Side-chain swaps in a nanobody against a SnoaL-like protein

The target was a SnoaL-like protein from Pseudonocardiaceae.

Target sequence: MVLDATTRTELLDLYGRYAQAIDANDGDRWIECWLPEATFVPGVGAATAGRPIVGHAQLRSFAERRPDDYPRARILTTNHTFEQASDHIAGRCYGLVVDVGGDRPELAAHVVYHDEIVRYEGRWCFRARRPEADVEHRRRS

Starting nanobody, numbered sequentially along the chain: EVQLVESGGGVVQPGGSLRLSCVASRITSPLEVMAWYRQTPGNQRDWLATIALEGTTYYADSVKGRFTVSRDNAKNTVYLQMNSLRPEDTALYYCRDLVNNYWGQGTLVTVSS

Here is the predicted structure of the unmutated complex.
């Protein structure tokens, strides 16, 4: 099914709000992007890669501790595609983490995410986000 | 709703192996993200491994190299192969559907000499 332009625009805004909230360590705005019982599986570059983060309490804690993994980071997502599935919108995008803490911006990580997005209380929210196999990178230490 | 049933637990000597199974039923499509946990008395459930629909896997440091998670989507089954078992691996083992937040009933693994 082809999504209409209004829906696609709203979804892209969700991804923008997501990125800005996590970059700012704004736990309140971050959890607004997620269903209360949503699941996030972090990609490479975090000490908790692969460990599921379930529900708003764990999601908030992840966002508030984010600077310890990437102290001056920018999350950029692009190449977004969306498809209607039976009970959710399936999203896929490329993610880049840019470290802006040094003398110049550097790529710290690459990830491809698969997302499940649903309508919840009048807005789009992530139900689940997980990384794709074999397309994950972390900054060399 | 989704129903998860674990099996394959039992008593094994240290150094032995067991293979656990988790069969999902009452589903319309294969489950996106599944995980294995274990629990000892008086403690919270500890995460062990995660497997995504296409086969991406992650492991807790405590089991990496000894445990392998896999799945057979045609059978709606997730497996946990446990090798080089130690007495501290004695626990009740659960599978979990991470998207729908369902748990199985657990299967007991006892490692004792």
């Amino acid at each position: 099914m082809v999504l209409d332009a209004t829906t696609r625009t709203e979804l892209l805004d969700l991804y923008g709000r997501y990125a800005q909230a996590i970059d700012a360590n704004d736990g309140d705005r971050w959890i607004e992007c997620w269903l209360p019982e949503a699941t996030f599986v972090p990609g490479v570059g975090a000490a908790t890669a692969g460990r599921p983060i379930v529900g708003h309490a764990q999601l908030r804690s992840f966002a508030e501790r984010r600077p310890d993994d990437y102290p001056r980071a920018r999350i950029l997502t692009t190449n977004h595609t969306f498809e209607q599935a039976s009970d959710h919108i399936a999203g896929r995008c490329y993610g880049l983490v840019v470290d802006v803490g040094g003398d110049r911006p550097e790529l710290a990580a690459h990830v491809v995410y698969h997302d499940e997005i649903v309508r919840y209380e009048g807005r789009w929210c992530f139900r689940a986000r997980r990384p794709e196999a074999d397309v994950e990178h972390r900054r060399r230490s | 709703e989704v129903q998860l049933v674990e099996s394959g637990g039992g008593v094994v000597q240290p150094g032995g192996s067991l293979r656990l199974s988790c069969v999902a039923s009452r589903i319309t499509s294969p489950l996106e993200v599944m995980a294995w946990y274990r629990q000892t008395p008086g403690n919270q459930r500890d995460w062990l491994a995660t497997i995504a629909l296409e086969g991406t896997t992650y492991y807790a440091d405590s089991v990496k190299g000894r445990f392998t998670v896999s799945r057979d989507n045609a059978k709606n089954t997730v497996y946990l192969q446990m090798n080089s078992l130690r007495p501290e691996d004695t626990a009740l083992y659960y599978c979990r559907d991470l998207v729908n937040n369902y748990w199985g009933q657990g299967t007991l693994v006892t490692v004792s000499s």

All structures and changes in binding described here came from computation, not experiment.

The first trial combined L98Y and V99E, and the pair was predicted to be harmful. In the binder's CDR3, Leu98 had rested against the target's Thr39 and Pro52, with a backbone hydrogen bond to Thr39, while Val99 lay against the target's Arg127. With a larger ring and a new charge in their place, the nanobody could not be positioned reliably. Neither swap could be blamed individually, and the starting sequence remained the working design.

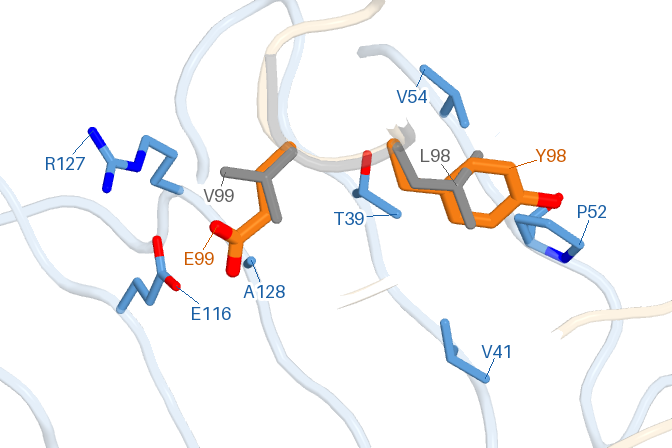
L98Y and V99E overlaid on the earlier pose near target Thr39, Pro52 and Arg127, with old side chains gray, new ones orange and target residues blue. In every panel, a dashed line is a polar contact in that particular model; the discussion ignores those that don't recur across predictions.

Trial 2 made E32Q, also predicted to be harmful. The binder's Glu32, in CDR1, had formed a salt bridge with the target's Arg130 while sitting near the like-charged Glu116. Glutamine keeps the shape but drops the charge, and it left the binding pose uncertain. The attraction to Arg130 probably outweighed any repulsion from Glu116.

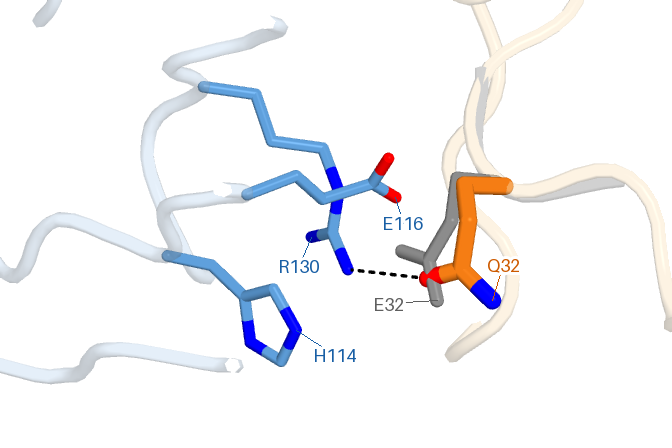
E32Q beside target His114, Glu116 and Arg130.

For Y58N, in trial 3, the predicted effect was harmful. The binder's Tyr58, in CDR2, had covered the target's Ala49, Gly50 and Pro131 and hydrogen-bonded to its Glu136. Asparagine can make hydrogen bonds but is much shorter and lacks the broad ring. No dependable pose emerged, and the swap was dropped.

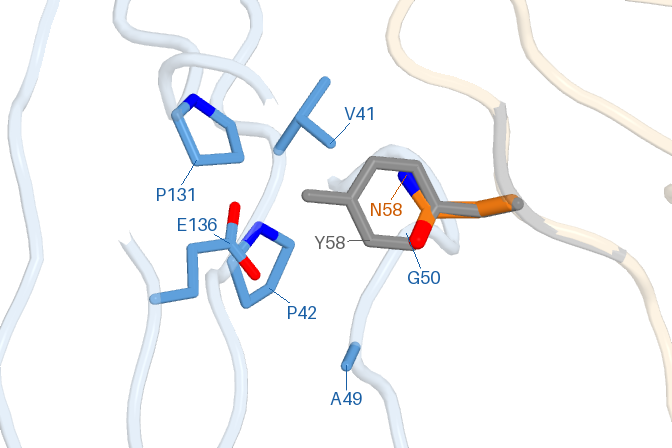
Y58N overlaid on the earlier pose near target Ala49, Gly50, Pro131 and Glu136.

Trial 4 introduced A52L, which was predicted to be very helpful. In CDR2, the binder's small Ala52 had touched the target's Arg130, whereas leucine settled against the neighbouring Pro131. A proline ring offers a nonpolar surface, and the longer, branched side chain plausibly covered it in a way that a methyl group could not. This variant became the working design.

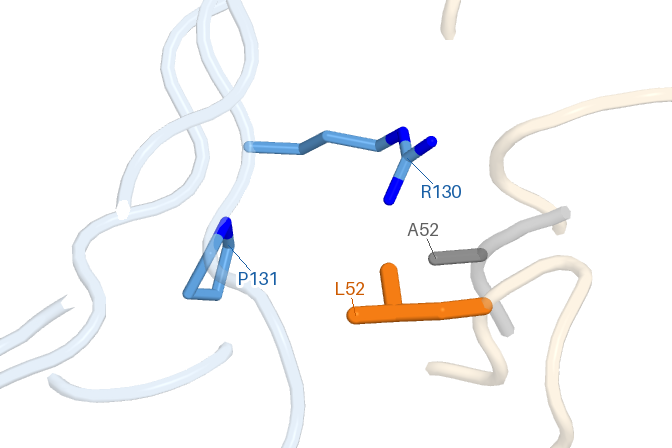
A52L beside target Arg130 and Pro131.

Trial 5 returned to Y58N, now with Leu52 present, and the swap was predicted to be very harmful. The binder's Tyr58 no longer showed its hydrogen bond to Glu136 in the working design, but it still lay across the target's Ala49, Gly50 and Pro131. Asparagine again left the placement unresolved, suggesting that the ring's coverage mattered even without that bond.

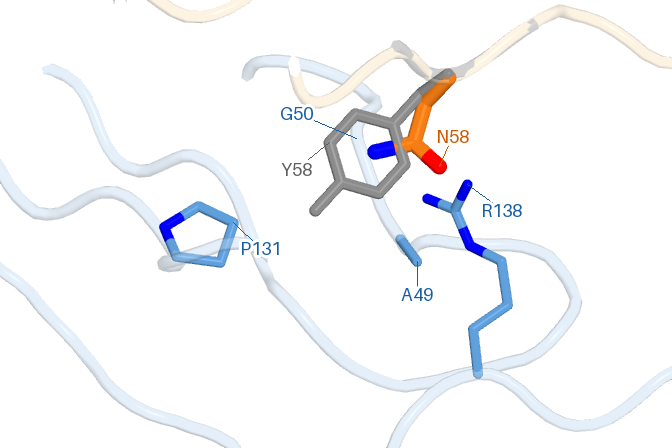
Y58N overlaid on the earlier pose near target Ala49, Gly50, Pro131 and Arg138.

In trial 6, L98W had a strongly harmful predicted effect. The binder's Leu98 had met the target's Pro52 and made a backbone hydrogen bond to its Thr39. Tryptophan is also hydrophobic, yet no trustworthy complex was obtained. Its large, rigid rings may have been a poor fit where the CDR3 backbone came so close to the target.

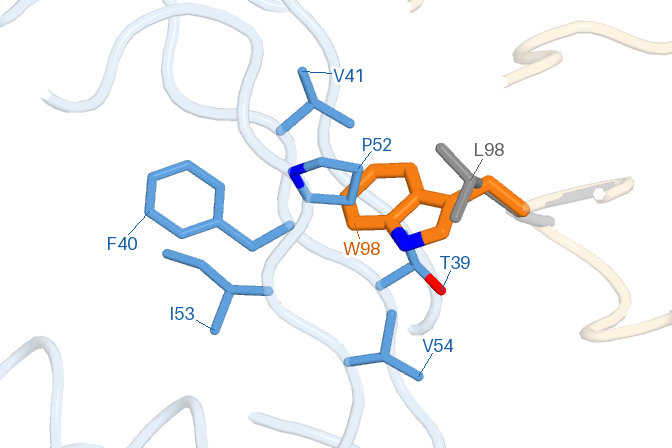
L98W overlaid on the earlier pose near target Thr39, Val41, Pro52 and Val54.

Y58T followed in trial 7 and was predicted to be very harmful. Threonine has a hydroxyl, as the binder's tyrosine did, but is probably too short to span the target's Ala49, Gly50 and Pro131. The pose became uncertain, as it had with asparagine. Both replacements pointed to a need for a broad side chain here.

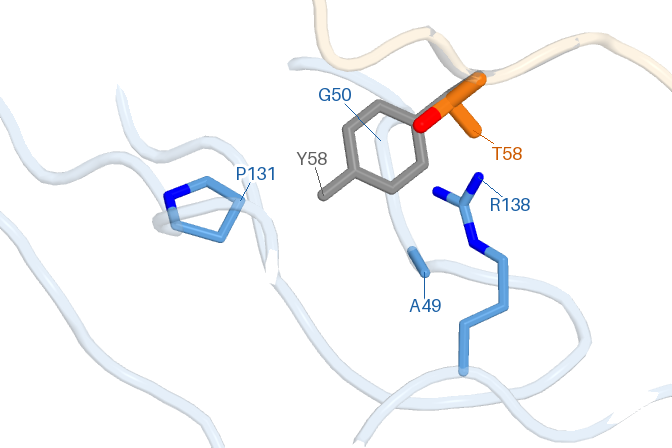
Y58T overlaid on the earlier pose near target Ala49, Gly50 and Pro131.

Trial 8 tested L98Q, and the prediction was again very harmful. Glutamine is close to leucine in size but would bring a polar amide to the binder's contact with the target's Pro52. No reliable arrangement was found. Burying an amide without hydrogen-bond partners is costly, so this position seemed to care about polarity as well as size.

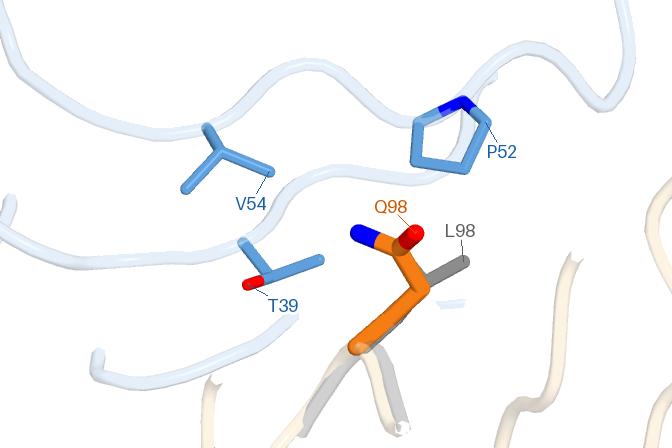
L98Q beside target Thr39, Pro52 and Val54.

L52F, the swap in trial 9, was predicted to be highly harmful. Aromatic rings often sit well on proline, but replacing the binder's Leu52 with phenylalanine at the target's Pro131 left the complex poorly defined. The space may have suited a compact, branched group better than a wide, flat one. Leucine stayed.

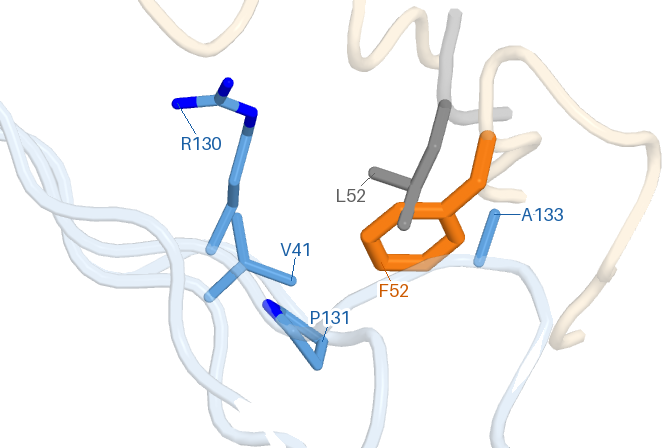
L52F beside target Val41, Arg130, Pro131 and Ala133.

Trial 10 made L98E, with a harmful predicted effect. The nanobody took up a different pose, in which Glu98 lay against the target's Val54 instead of meeting Pro52 and hydrogen-bonding to Thr39 as leucine had. A carboxylate is hard to bury against a nonpolar surface, which may explain the move. The working design was unchanged.

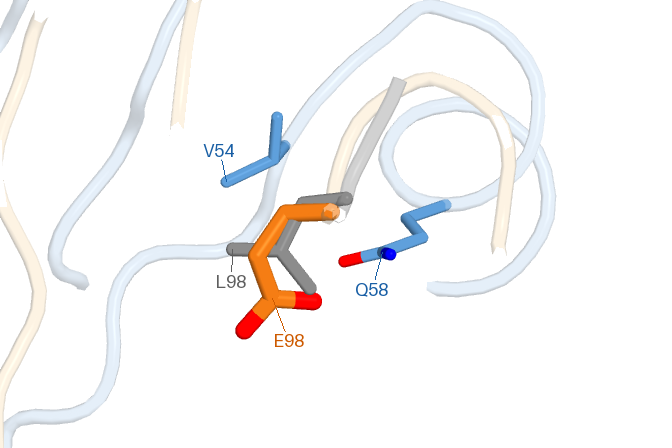
L98E near target Val54 and Gln58, with the old binder overlaid on the new pose.

In trial 11, L52E was predicted to be very harmful. An acid at this binder position might seem a good partner for the target's nearby Arg130, but the leucine's actual contact had been Pro131, and the target's acidic Glu132 was also close. The variant had no well-defined pose. Trading a nonpolar contact for a charge apparently cost more than Arg130 could repay.

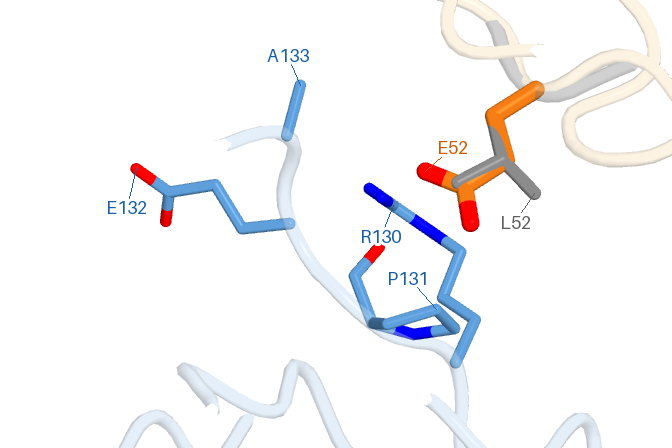
L52E overlaid on the earlier pose near target Arg130, Pro131 and Glu132.

Trial 12 paired T50S with E54I, and together they were predicted to be very harmful. Both positions lie in the binder's CDR2. Ser50 kept the hydrogen bond that threonine had made to the backbone of the target's Gly50. Glu54 had only grazed the target's Arg130, Glu132 and Ala133, while isoleucine leaned on Glu132. These contacts did not explain so large a setback, and neither swap was tested alone or kept.

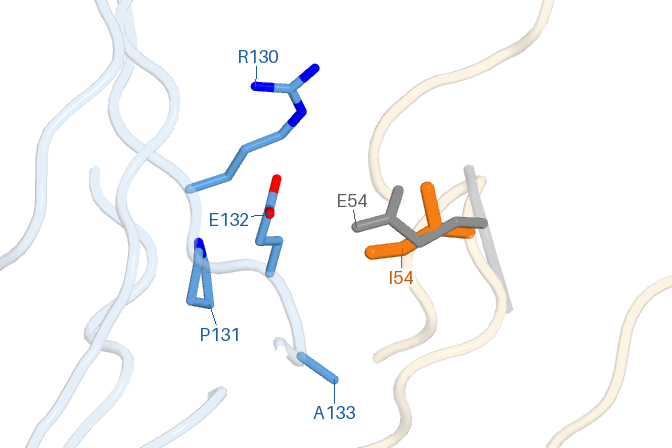
E54I beside target Arg130, Glu132 and Ala133.

The swap in trial 13, L52R, was predicted to be severely harmful. It put a long, positive side chain where the binder's leucine had met the target's Pro131, and the docking became unreliable. Repulsion from the target's Arg130 was possible, but glutamate and phenylalanine had also fared badly. Loss of leucine's particular nonpolar fit was the simpler explanation for all three.

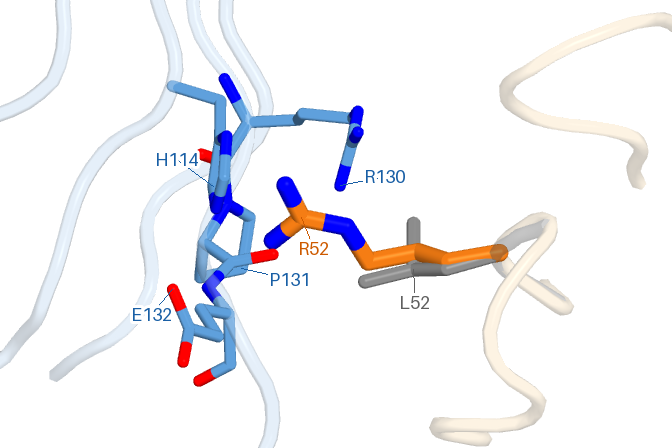
L52R overlaid on the earlier pose near target Arg130, Pro131 and Glu132.

Trial 14 made V99E on its own, and it was predicted to be helpful. The binder's Val99 had only brushed the target's Glu116, and the new glutamate sat near that same acid. Like charges would ordinarily repel, so the contacts did not account for the gain. Glu99 joined the working design. The result cast suspicion on L98Y in the first trial, although that trial had also lacked Leu52.

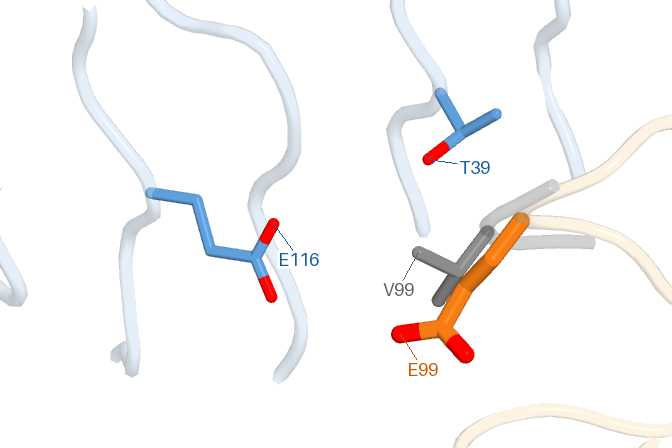
V99E near target Thr39 and Glu116.

M34V and L98I came together in trial 15, a combination predicted to be helpful. The binder's position 34, in CDR1, made no consistent target contact as either methionine or valine. Leu98 had by then been touching the target's Thr39, Pro52 and Val54, and isoleucine kept the first two. It preserved leucine's size and nonpolar character while moving the branch nearer the backbone. The gain might have come from that shape or from altered packing inside the nanobody, so neither swap could take the credit. Both were carried forward.

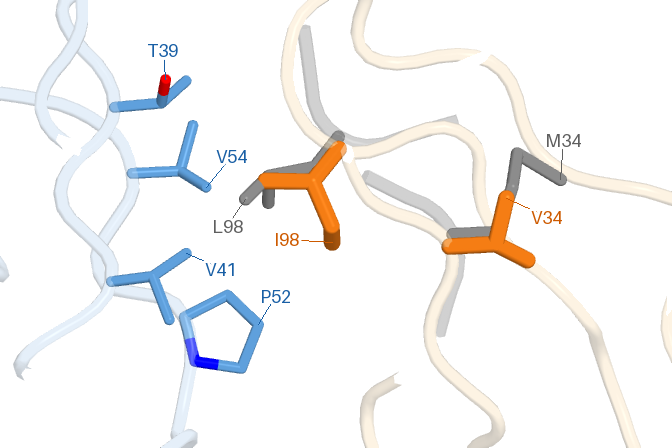
L98I and M34V, shown with target Thr39, Val41, Pro52 and Val54.

Trial 16 combined E32M and I98M, for a very harmful predicted effect. The binder's Glu32 had lain along the target's Arg130 and formed a salt bridge with it, whereas methionine scarcely reached it. Met98 kept the contacts with the target's Thr39 and Pro52 and added a backbone hydrogen bond to Thr39. Elsewhere, the binder's Val33 lost touch with the target's Val41. The missing salt bridge was a plausible cause, given E32Q, but the two swaps were not separated.

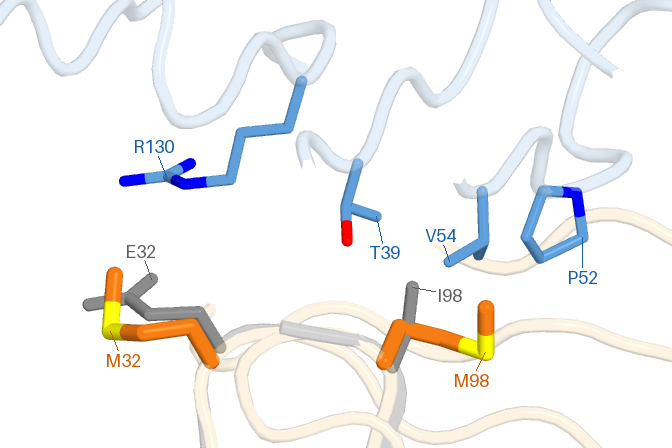
I98M and E32M, shown with target Thr39, Pro52, Val54 and Arg130.

In trial 17, E99V was predicted to be harmful. In the working design, the binder's Glu99 was still near the target's Glu116, but it now also rested on Ala128 and Arg130 and formed a salt bridge with the latter. Valine gave up these contacts for a glancing one with Thr39, and the binder's Val33 again lost the target's Val41. Pairing with Arg130 thus offered a likely reason to keep an acid here, though it had not been seen when Glu99 first appeared.

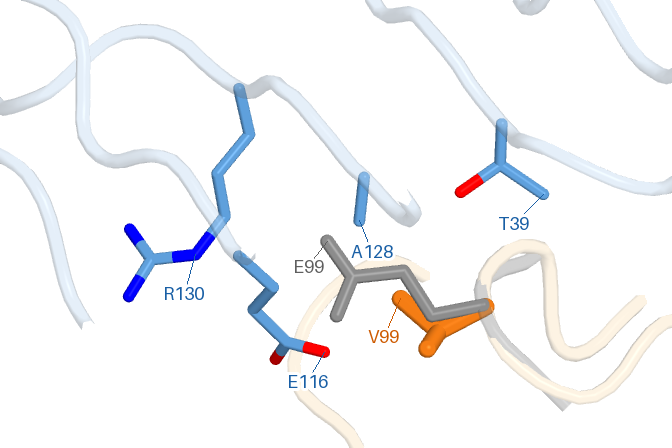
E99V near target Thr39, Glu116, Ala128 and Arg130.

Trial 18 made L52A, which was predicted to be very harmful. Shortening the binder's side chain removed the leucine that had covered the target's Pro131, and the nanobody could no longer be placed with any certainty. The swaps adopted since trial 4 had evidently not made Leu52 dispensable, and it was retained.

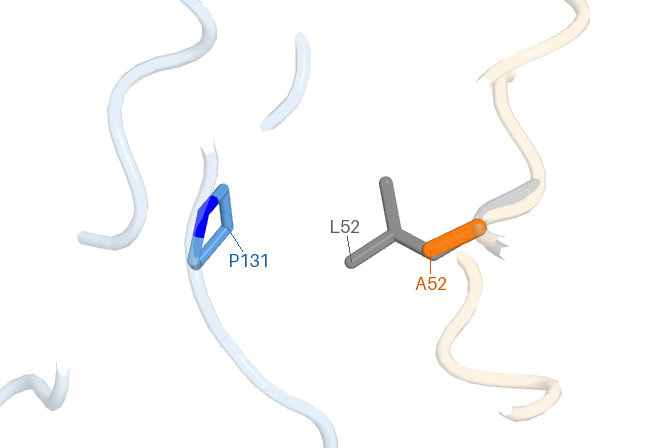
L52A overlaid on the earlier pose beside target Pro131.

The best design overall came from trial 15 and carried M34V, A52L, L98I and V99E. It was predicted to bind far better than the starting nanobody, and its interface was modelled with confidence.

Final sequence: EVQLVESGGGVVQPGGSLRLSCVASRITSPLEVVAWYRQTPGNQRDWLATILLEGTTYYADSVKGRFTVSRDNAKNTVYLQMNSLRPEDTALYYCRDIENNYWGQGTLVTVSS

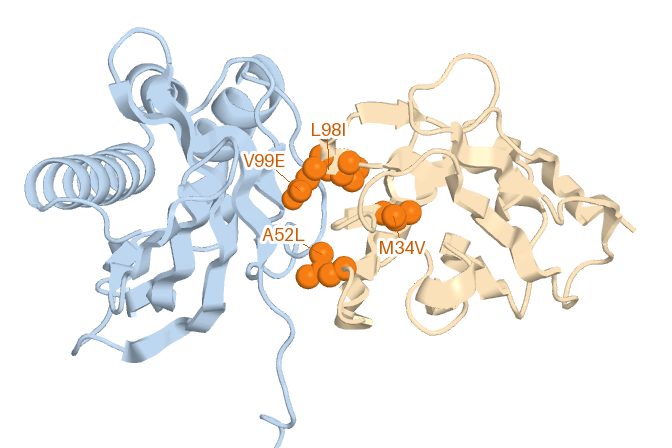
The final complex, with the target pale blue, the binder pale orange and side chains that differ from the start as orange spheres.

Against this target, the predictions favored well-fitted nonpolar contacts alongside acids aimed at its Arg130. The target's Pro131 was best served by leucine at binder position 52, where alanine, phenylalanine and either charge all did much worse. Binder position 58 favored tyrosine spread over the target's Ala49, Gly50 and Pro131, with short polar replacements to be avoided. At binder position 98, facing the target's Thr39 and Pro52, the favored choice was a branched, medium-sized hydrophobic residue such as isoleucine or leucine, rather than a bulky ring, an amide or an acid.

The predictions also favored glutamate at binder positions 32 and 99, both paired with the target's Arg130 in the final model, despite the nearby Glu116. Completing the interface, the binder's Val33 met the target's Val41 and Arg130, its framework Trp47 lay over Gly50, Arg51 and Pro52, its Thr50 hydrogen-bonded to the Gly50 backbone, and its Thr56 touched Ala133. None of those four was varied alone, so they were contacts to preserve by default rather than tested preferences.